A nanobody aimed at this carrier domain-containing protein from Saccharothrix faced an awkward chemical problem. The site was a patch of helices and loops crowded with carboxylates, with hydrophobic side chains scattered among them. Covering such a surface costs its charged groups their water, and a binder has to make up for that.

Target sequence: MSSAKAVVGSILTGEFRIRPEDMKPGATLADLNIDSLTVVELIEAVGQELGVRISEHEVTQWHTIPDLVATVEAKLAQRSAEPGR

Starting nanobody: QVQLVESGGGLVQAGGSLRLSCAASGYTFSINVMGWFRQAPGKEREGVAAMYLSSGRTLYADSVKGRFTISRDKGKNTVYLQMDSLKPEDTATYYCAASERRYVISQADHWGQGTQVTVSS

Predicted complex (target, then binder):
């Protein structure tokens, strides 16, 4: 789903002012100077924008941007089948 | 134009507690988030805790979760950091930071002078 990737990218470049040239293939969030507190801020911003709840246990600073996008996509898929228990 | 003044640092034994405070003054109208950072000698500055002033939502670094609590004085731009179960690795200079944007780490526009916290074993 391309909307998750687009939203994550927009937030990283717009809100967190990450330069597009620094977003290299395989770069971790830590490589972009995103520490453990900033990861929590990032997933909060993404979650608010997309209407999903992303746990700080699911994303760490050692993940890459594609890892984050994959996590968001999984949460979006779960949203339509939200468990009632 | 915004001044941040930290206080409450000091020397404490491991397992002990300290409470830091940060008073924001000046043109504080557009401050949206306040937080705490720390830097030990020879290490990079790291984020510790943040609070969104409008909602009261709080965020914590992994290393301090469950031990540190950020709070605020109602009606004023004063935030506190309650530090419990302190460990020697918590030894650092602690800085208050404030941002006019939504996120402290990427947009901290104002910084305090820092207050030393030393945790002895």
């Amino acid at each position: 789903m391309s909307s998750a990737k687009a939203v994550v990218g927009s937030i990283l470049t717009g809100e967190f002012r990450i330069r597009p040239e620094d977003m290299k293939p395989g770069a971790t969030l830590a490589d972009l100077n995103i520490d453990s507190l900033t990861v929590v801020e990032l997933i909060e911003a993404v979650g608010q924008e997309l209407g999903v709840r992303i746990s700080e246990h699911e994303v760490t600073q050692w993940h890459t941007i594609p890892d984050l996008v994959a996590t968001v996509e999984a949460k979006l898929a779960q949203r339509s089948a939200e468990p009632g228990r | 134009q915004v001044q941040l003044v930290e206080s409450g640092g000091g020397l404490v034994q491991a397992g002990g507690s300290l409470r830091l405070s940060c008073a924001a003054s000046g043109y504080t109208f557009s401050i949206n988030v306040m937080g705490w950072f720390r830097q030990a000698p020879g290490k990079e500055r790291e984020g510790v805790a943040a609070m969104y002033l409008s909602s009261g939502r709080t965020l914590y670094a992994d290393s301090v979760k469950g031990r540190f609590t950020i709070s605020r004085d109602k009606g004023k731009n004063t935030v506190y950091l309650q530090m419990d179960s302190l460990k020697p690795e918590d030894t650092a200079t602690y800085y208050c930071a404030a941002s006019e944007r939504r996120y402290v780490i990427s947009q901290a526009d104002h910084w305090g002078q820092g207050t030393q916290v030393t945790v002895s074993s």

The structures and outcomes here all came from computation, and none was checked at the bench. Numbering runs sequentially along each chain, not by an antibody scheme. Each candidate was built on, and compared with, the best design so far, which I call the template.

The first candidate combined R57Y in CDR2 with Y103R in CDR3. The starting nanobody had no reliable docking position, so neither old residue had known contacts. With both mutations, the binder was predicted to bind much as before. It still found no definite pose, so the pair said little about either position and was dropped.

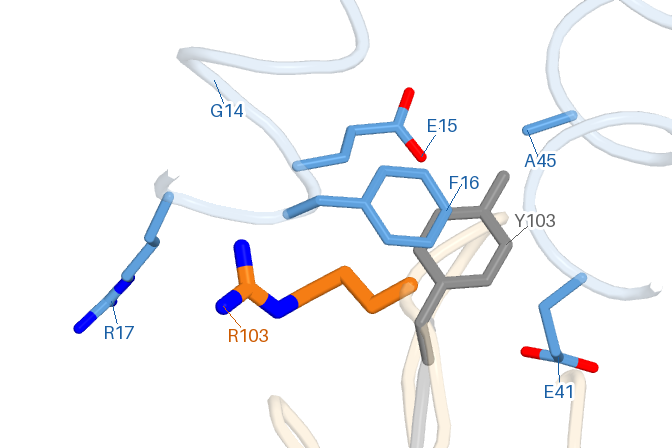
Y103R near target Glu15, Phe16, Arg17 and Glu41, with the old side chain gray, the new one orange and target residues blue. These views use one predicted model apiece and draw its polar contacts as dashes; the text goes by what most predictions agree on, which may be fewer bonds.

Next, S106W replaced a CDR3 serine that likewise had no assignable partner. Predicted binding strength for this variant was lower than for the template. The pose remained uncertain, leaving no contacts to explain the decline, and serine stayed.

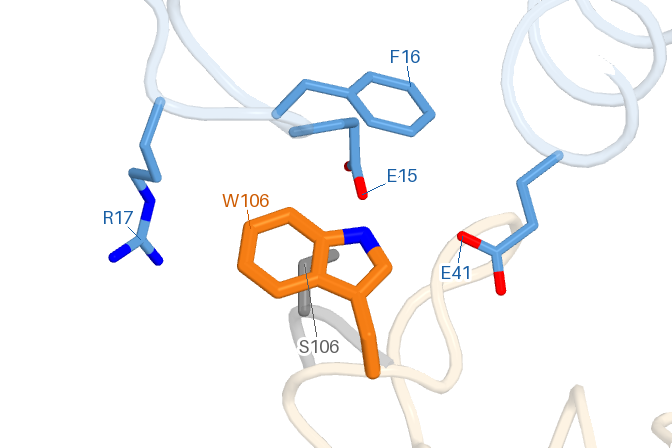
S106W near target Glu15, Phe16, Arg17 and Glu41, with the old binder laid onto the new pose.

S106R changed the same serine to arginine. Modelled affinity after this mutation was greatly improved. A defined complex appeared, with binder Arg106 hydrogen bonding to the backbone of target Asn33, in a loop. Arginine's long reach and hydrogen-bond donors probably supplied an anchor that neither serine nor tryptophan could, and its charge suited an acidic target. This became the template.

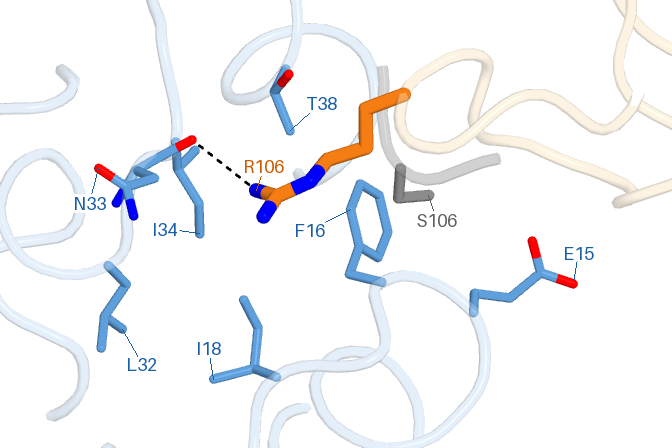
S106R with target Phe16, Leu32, Asn33 and Ile34.

R102Q and V104L came together in CDR3. Arg102 had formed a salt bridge with target Glu49 and a backbone hydrogen bond to Glu15, while Val104 had rested against target Glu15 and Phe16. The computed takeaway was that binding deteriorated sharply. Gln102 only grazed target Gln48, and Leu104 traded the valine's packing for a backbone hydrogen bond to Glu41. Binder Ala50 also lost target Leu37, and binder Arg101 lost its hydrogen bond to Glu15 and its packing on Arg17. The loop seemed to have shifted, though either mutation could have caused that. Neither was kept.

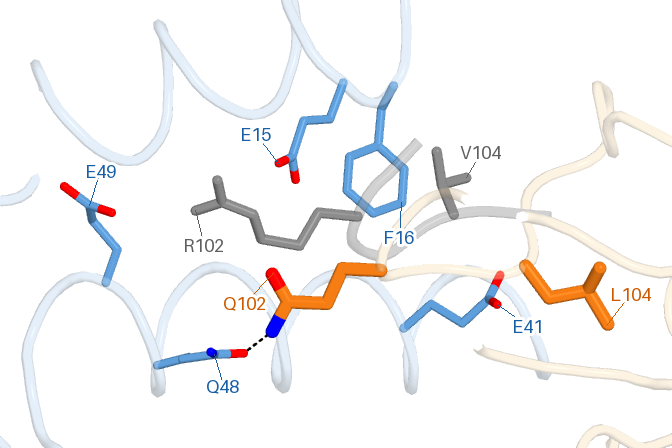
V104L and R102Q with target Glu15, Phe16, Glu41, Gln48 and Glu49.

Another candidate paired L59S with I105K. Leu59, in CDR2, had lain against Val40 and Glu41 on a target helix, and the backbone of Ile105, in CDR3, had hydrogen bonded to that same glutamate. With these mutations, the binder was expected to bind far less avidly. No dependable pose survived, and the pair was discarded. Making two hydrophobic side chains polar may have removed needed packing, but their effects could not be separated.

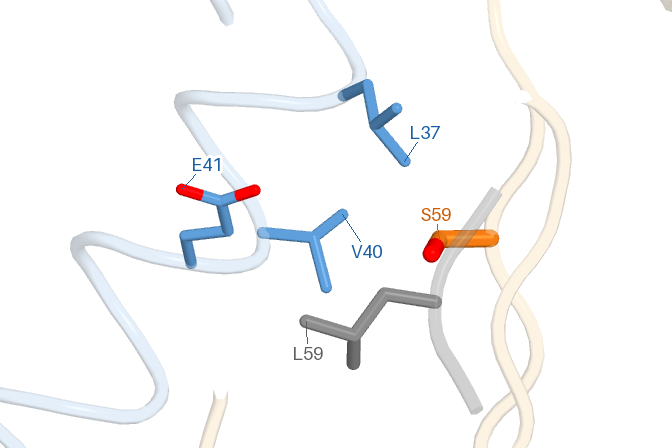
L59S with target Leu37, Val40 and Glu41.

Y103F removed a single hydroxyl. Tyr103 had packed against target Glu15, Ala45 and Gln48, hydrogen bonding to Glu49 and, through its own backbone, to Glu15. Binding for the variant looked weaker than for the template in the model. Phe103 packed against Glu44, Ala45 and Gln48 but made neither hydrogen bond, and neighboring Arg102 lost its links to Glu15 and Glu49. The cost probably came from that wider loosening of the loop, and tyrosine stayed.

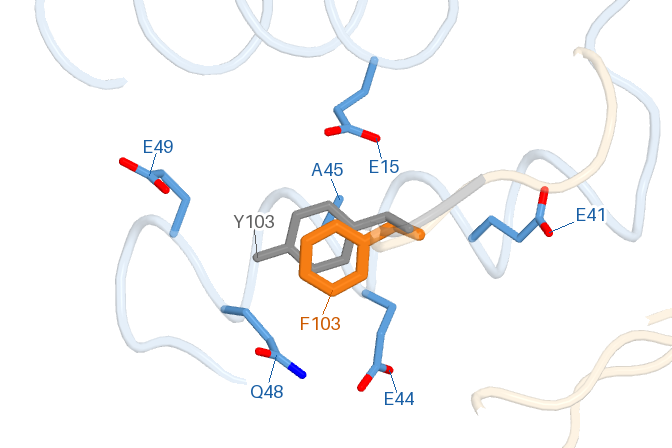
Y103F with target Glu15, Glu44, Ala45, Gln48 and Glu49.

Y103W put a larger ring in place of the same tyrosine, with the same contacts at stake. Predicted affinity afterward was essentially unchanged. Trp103 lacked the hydrogen bond to target Glu49, but kept the backbone bond to Glu15 and packed against Glu15, Glu44, Ala45 and Gln48. The hydroxyl therefore seemed dispensable if the ring covered enough surface and the backbone stayed put. The template was retained.

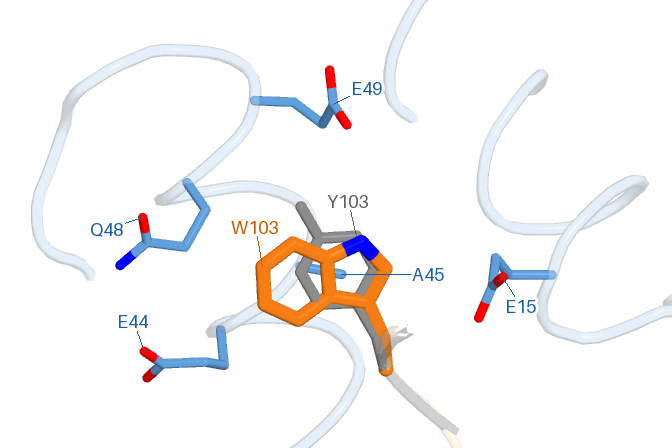
Y103W with target Glu15, Glu44, Ala45, Gln48 and Glu49.

In CDR2, A50G was combined with L59Y. Ala50 had touched target Leu37, and Leu59 had covered Val40 and Glu41. The upshot in the model was that binding held steady. Gly50 scarcely reached Leu37, but Tyr59 packed against all three target residues and hydrogen bonded to Glu41, while binder Tyr103 picked up Glu44. The larger ring may have made up for the missing methyl group. Neither mutation was carried forward.

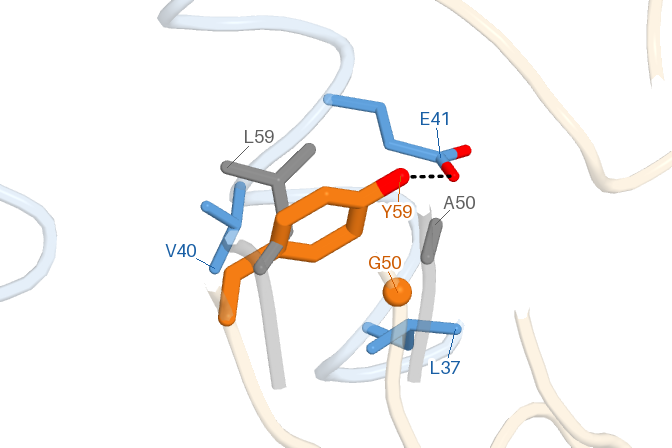
L59Y and A50G with target Leu37, Val40 and Glu41.

A50Y and R101D followed. Ala50 had sat against target Leu37. Arg101, in CDR3, had hydrogen bonded to the backbone of target Glu15 and packed on Glu15 and Arg17, despite sharing the latter's charge. With this pair, the binder was predicted to hold the target far less tightly. The model could no longer place it reliably, and the pair was rejected. Tyrosine may have crowded Leu37, or aspartate may have been repelled by Glu15, outweighing any attraction to Arg17.

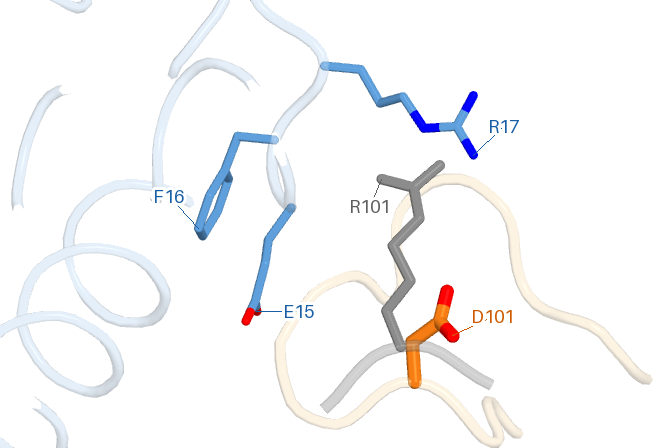
R101D with target Glu15, Phe16 and Arg17.

L59Y then returned alongside V104G, changing the leucine over target Val40 and Glu41 and the valine against Glu15 and Phe16. Computed binding strength fell far below the template's, with no trustworthy pose. Since Tyr59 had been tolerated beside Gly50, suspicion fell on Gly104, which would remove packing and make CDR3 more flexible. It was not tried alone, however, and the template stood.

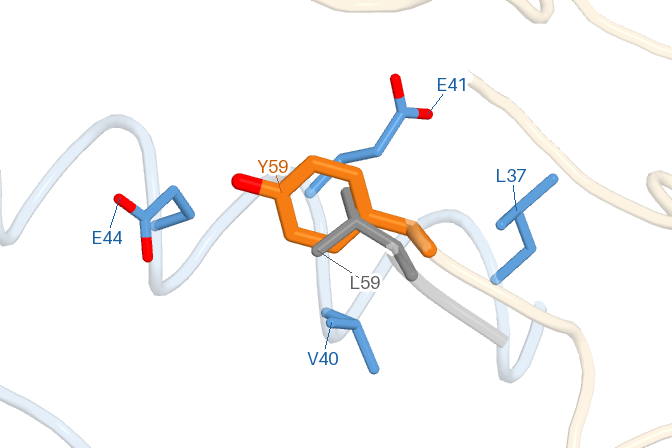
L59Y with target Leu37, Val40, Glu41 and Glu44.

L59K and I105H revisited the leucine over target Val40 and the isoleucine whose backbone bonded to Glu41. Expected affinity after these mutations was greatly reduced. The defined pose vanished, and both were set aside. As with the earlier polar pair here, lost hydrophobic character was a plausible cause, and adding a positive charge near Glu41 was evidently not enough to offset it.

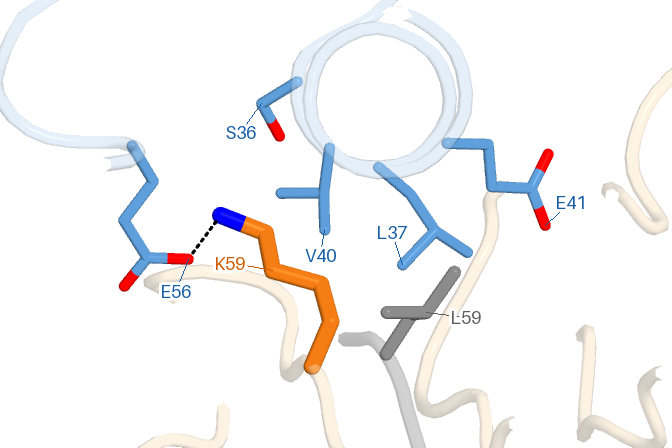
L59K with target Leu37, Val40, Glu41 and Glu56.

R102G on its own removed the arginine that had bridged to target Glu49 and bonded through its backbone to Glu15. The modelled takeaway was a steep deterioration in binding. No convincing pose remained, so this template apparently depended on position 102, whether for the salt bridge or for a backbone less floppy than glycine's. Arginine stayed.

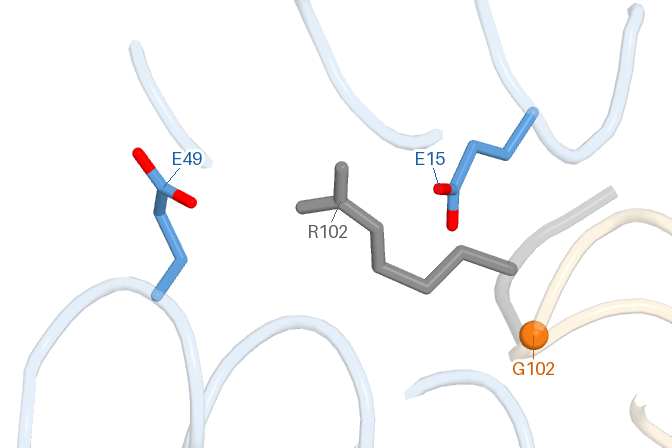
R102G with target Glu15 and Glu49.

V104P and Q107L were made together in CDR3. Val104 had packed against target Glu15 and Phe16, whereas Gln107 had only brushed Phe16 and Arg17. With both, the binder was predicted to bind more avidly. Pro104 kept the Phe16 contact, Leu107 lay against Arg17, and binder Tyr103 gained packing on target Phe16 and Glu41. Proline may have stiffened the loop while leucine covered the arginine's aliphatic stem, though neither could be credited alone. Binder Ala50 and Arg101 lost the same contacts as with R102Q and V104L, so those contacts seemed expendable. This became the template.

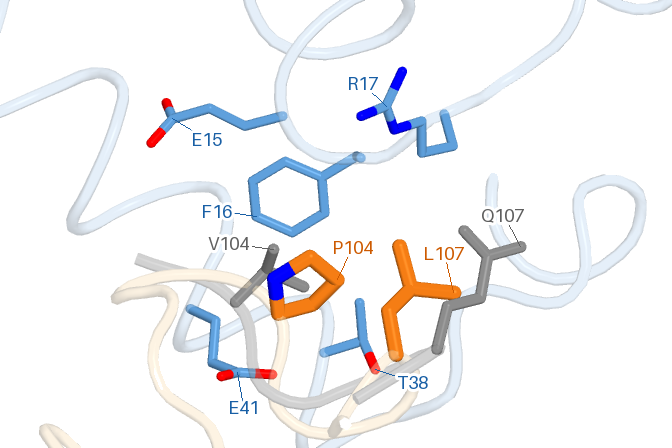
V104P and Q107L with target Glu15, Phe16, Arg17 and Glu41.

Back in CDR2, Y52R was paired with S54G. Tyr52 had hydrogen bonded to target Glu41, and Ser54 had no lasting partner. Binding strength for the variant was computed to be higher than for the template. Arg52 formed a salt bridge with target Glu44, while Gly54 stayed out of steady contact. Charge pairing on the acidic helix was the likelier explanation, although glycine could have helped the loop adjust. Both mutations were carried forward.

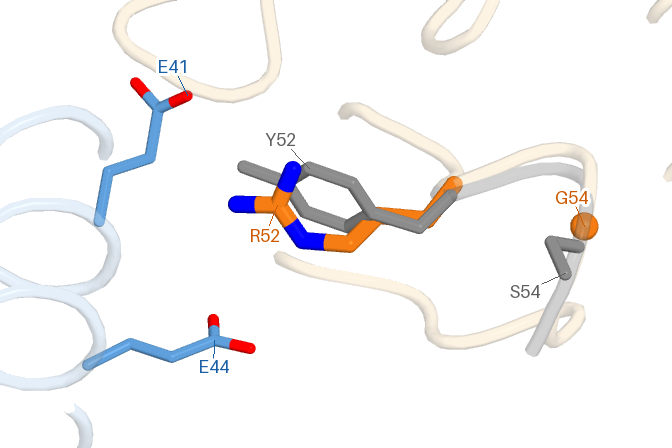
Y52R and S54G with target Glu41 and Glu44.

L59V and P104M shortened the leucine on target Val40 and Glu41 and replaced the proline on Phe16. Predicted affinity afterward was much reduced. Val59 still touched both partners and added Leu37, but Met104 left Phe16 and made a backbone hydrogen bond to Glu41. Binder Ile105 lost its own bond to Glu41 and packed on Phe16 instead, and Arg106 let go of target Asn33. This suggested that CDR3 had slipped along the target, echoing Leu104, although neither mutation was isolated. The template was kept.

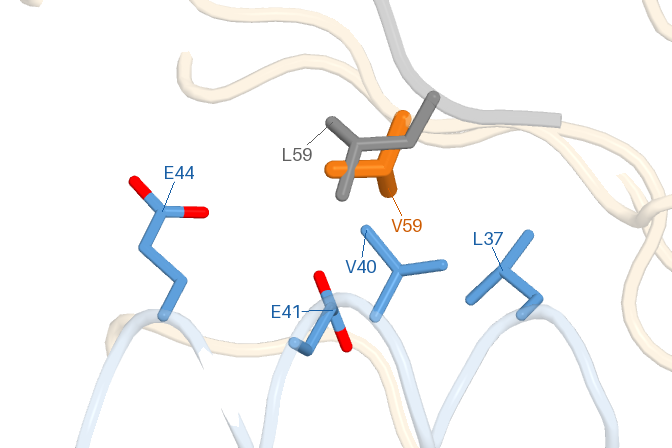
L59V with target Leu37, Val40, Glu41 and Glu44.

R57L and R102N replaced two arginines. Arg57 had formed a salt bridge with target Glu44, while Arg102 by now only skimmed Glu41 and Gln48. In the model, the net result was that binding deteriorated. Leu57 hardly reached Glu44, and Asn102 had no consistent contact. The missing salt bridge was the obvious suspect, and the pair was not adopted.

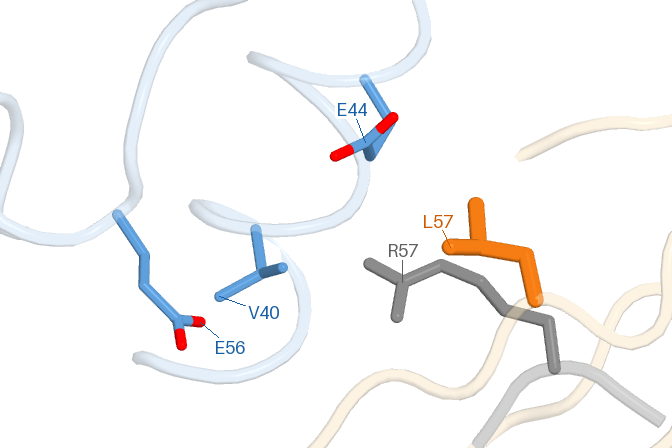
R57L with target Val40, Glu44 and Glu56.

P104D and L107V changed the residues lying against target Phe16 and Arg17, respectively. With these, the binder was expected to bind far less avidly. It had no reliable pose, and both were dropped. Aspartate would put a negative charge beside an aromatic ring and between target Glu15 and Glu41, while valine might fall short of Arg17. Either could have contributed.

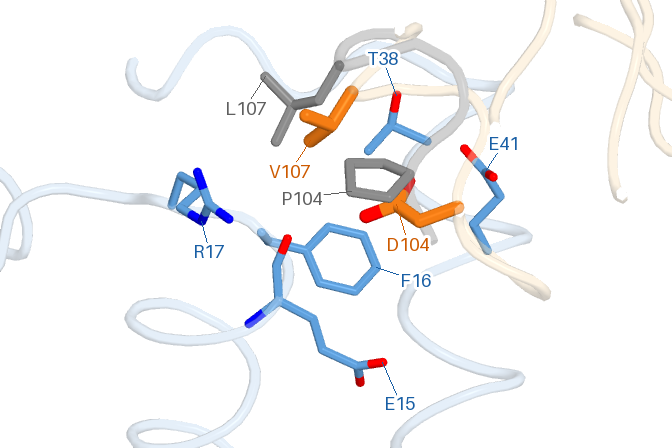
P104D and L107V near target Glu15, Phe16, Arg17 and Glu41, with the variant laid onto the earlier design's pose.

R102N was also tried alone, replacing the arginine that made glancing contact with target Glu41 and Gln48. Its predicted binding strength was about level with the template's, which stayed in place. Asn102 just brushed Glu41. This pointed to R57L as the costly half of the earlier pair. It also suggested that Arg102 mattered less once it no longer bridged to Glu49, although asparagine was a gentler replacement than glycine.

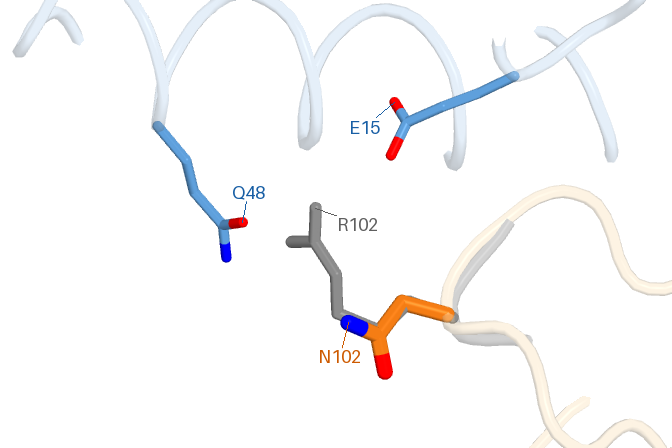
R102N with target Glu15 and Gln48.

The best design overall carried Y52R, S54G, V104P, S106R and Q107L. It had a confidently modelled interface and was predicted to bind far better than the starting nanobody.

Final sequence: QVQLVESGGGLVQAGGSLRLSCAASGYTFSINVMGWFRQAPGKEREGVAAMRLGSGRTLYADSVKGRFTISRDKGKNTVYLQMDSLKPEDTATYYCAASERRYPIRLADHWGQGTQVTVSS

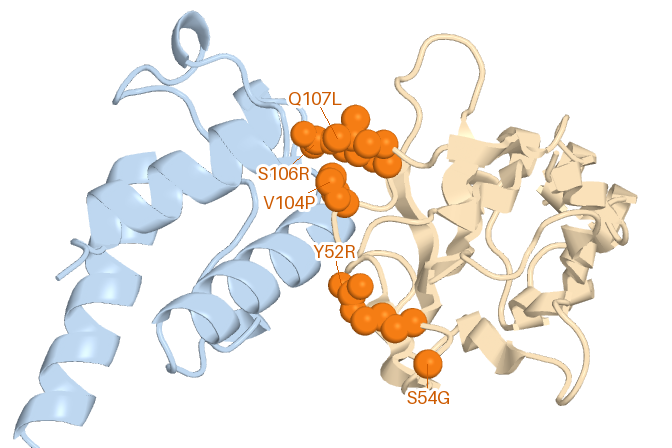
The whole final complex, with the target pale blue, the binder pale orange and the side chains that differ from the start as orange spheres.

Taken together, the predictions favored arginine at binder position 106, the one change that produced a large gain alone. In the final complex it hydrogen bonded to the backbone of target Phe16 and Asn33. They also favored arginines at 52 and 57, both paired with target Glu44.

Between those polar anchors, the preference was for hydrophobic cover and a well-held CDR3. That meant a large aromatic at 103, with tyrosine spanning target Phe16, Glu41, Glu44 and Ala45 and bonding to Gln48. It also meant proline at 104 against Phe16, leucine at 107 against Arg17, leucine at 59 over Val40 and Glu41, and isoleucine at 105 with its backbone bonded to Glu41. The framework contributed too, though it was never varied: binder Gly47 and Asp62 made backbone hydrogen bonds to target Asp35 and Ser36, and binder Lys65 formed a salt bridge with Glu56.

The predictions argued against tryptophan at 106, phenylalanine at 103, glycine at 102 and losing the charge at 57. With less certainty, because the mutations came in pairs, they also disfavored aspartate at 101 or 104, glycine or a longer side chain at 104, bulk at 50, and serine, lysine or histidine in place of the hydrophobic pair at 59 and 105.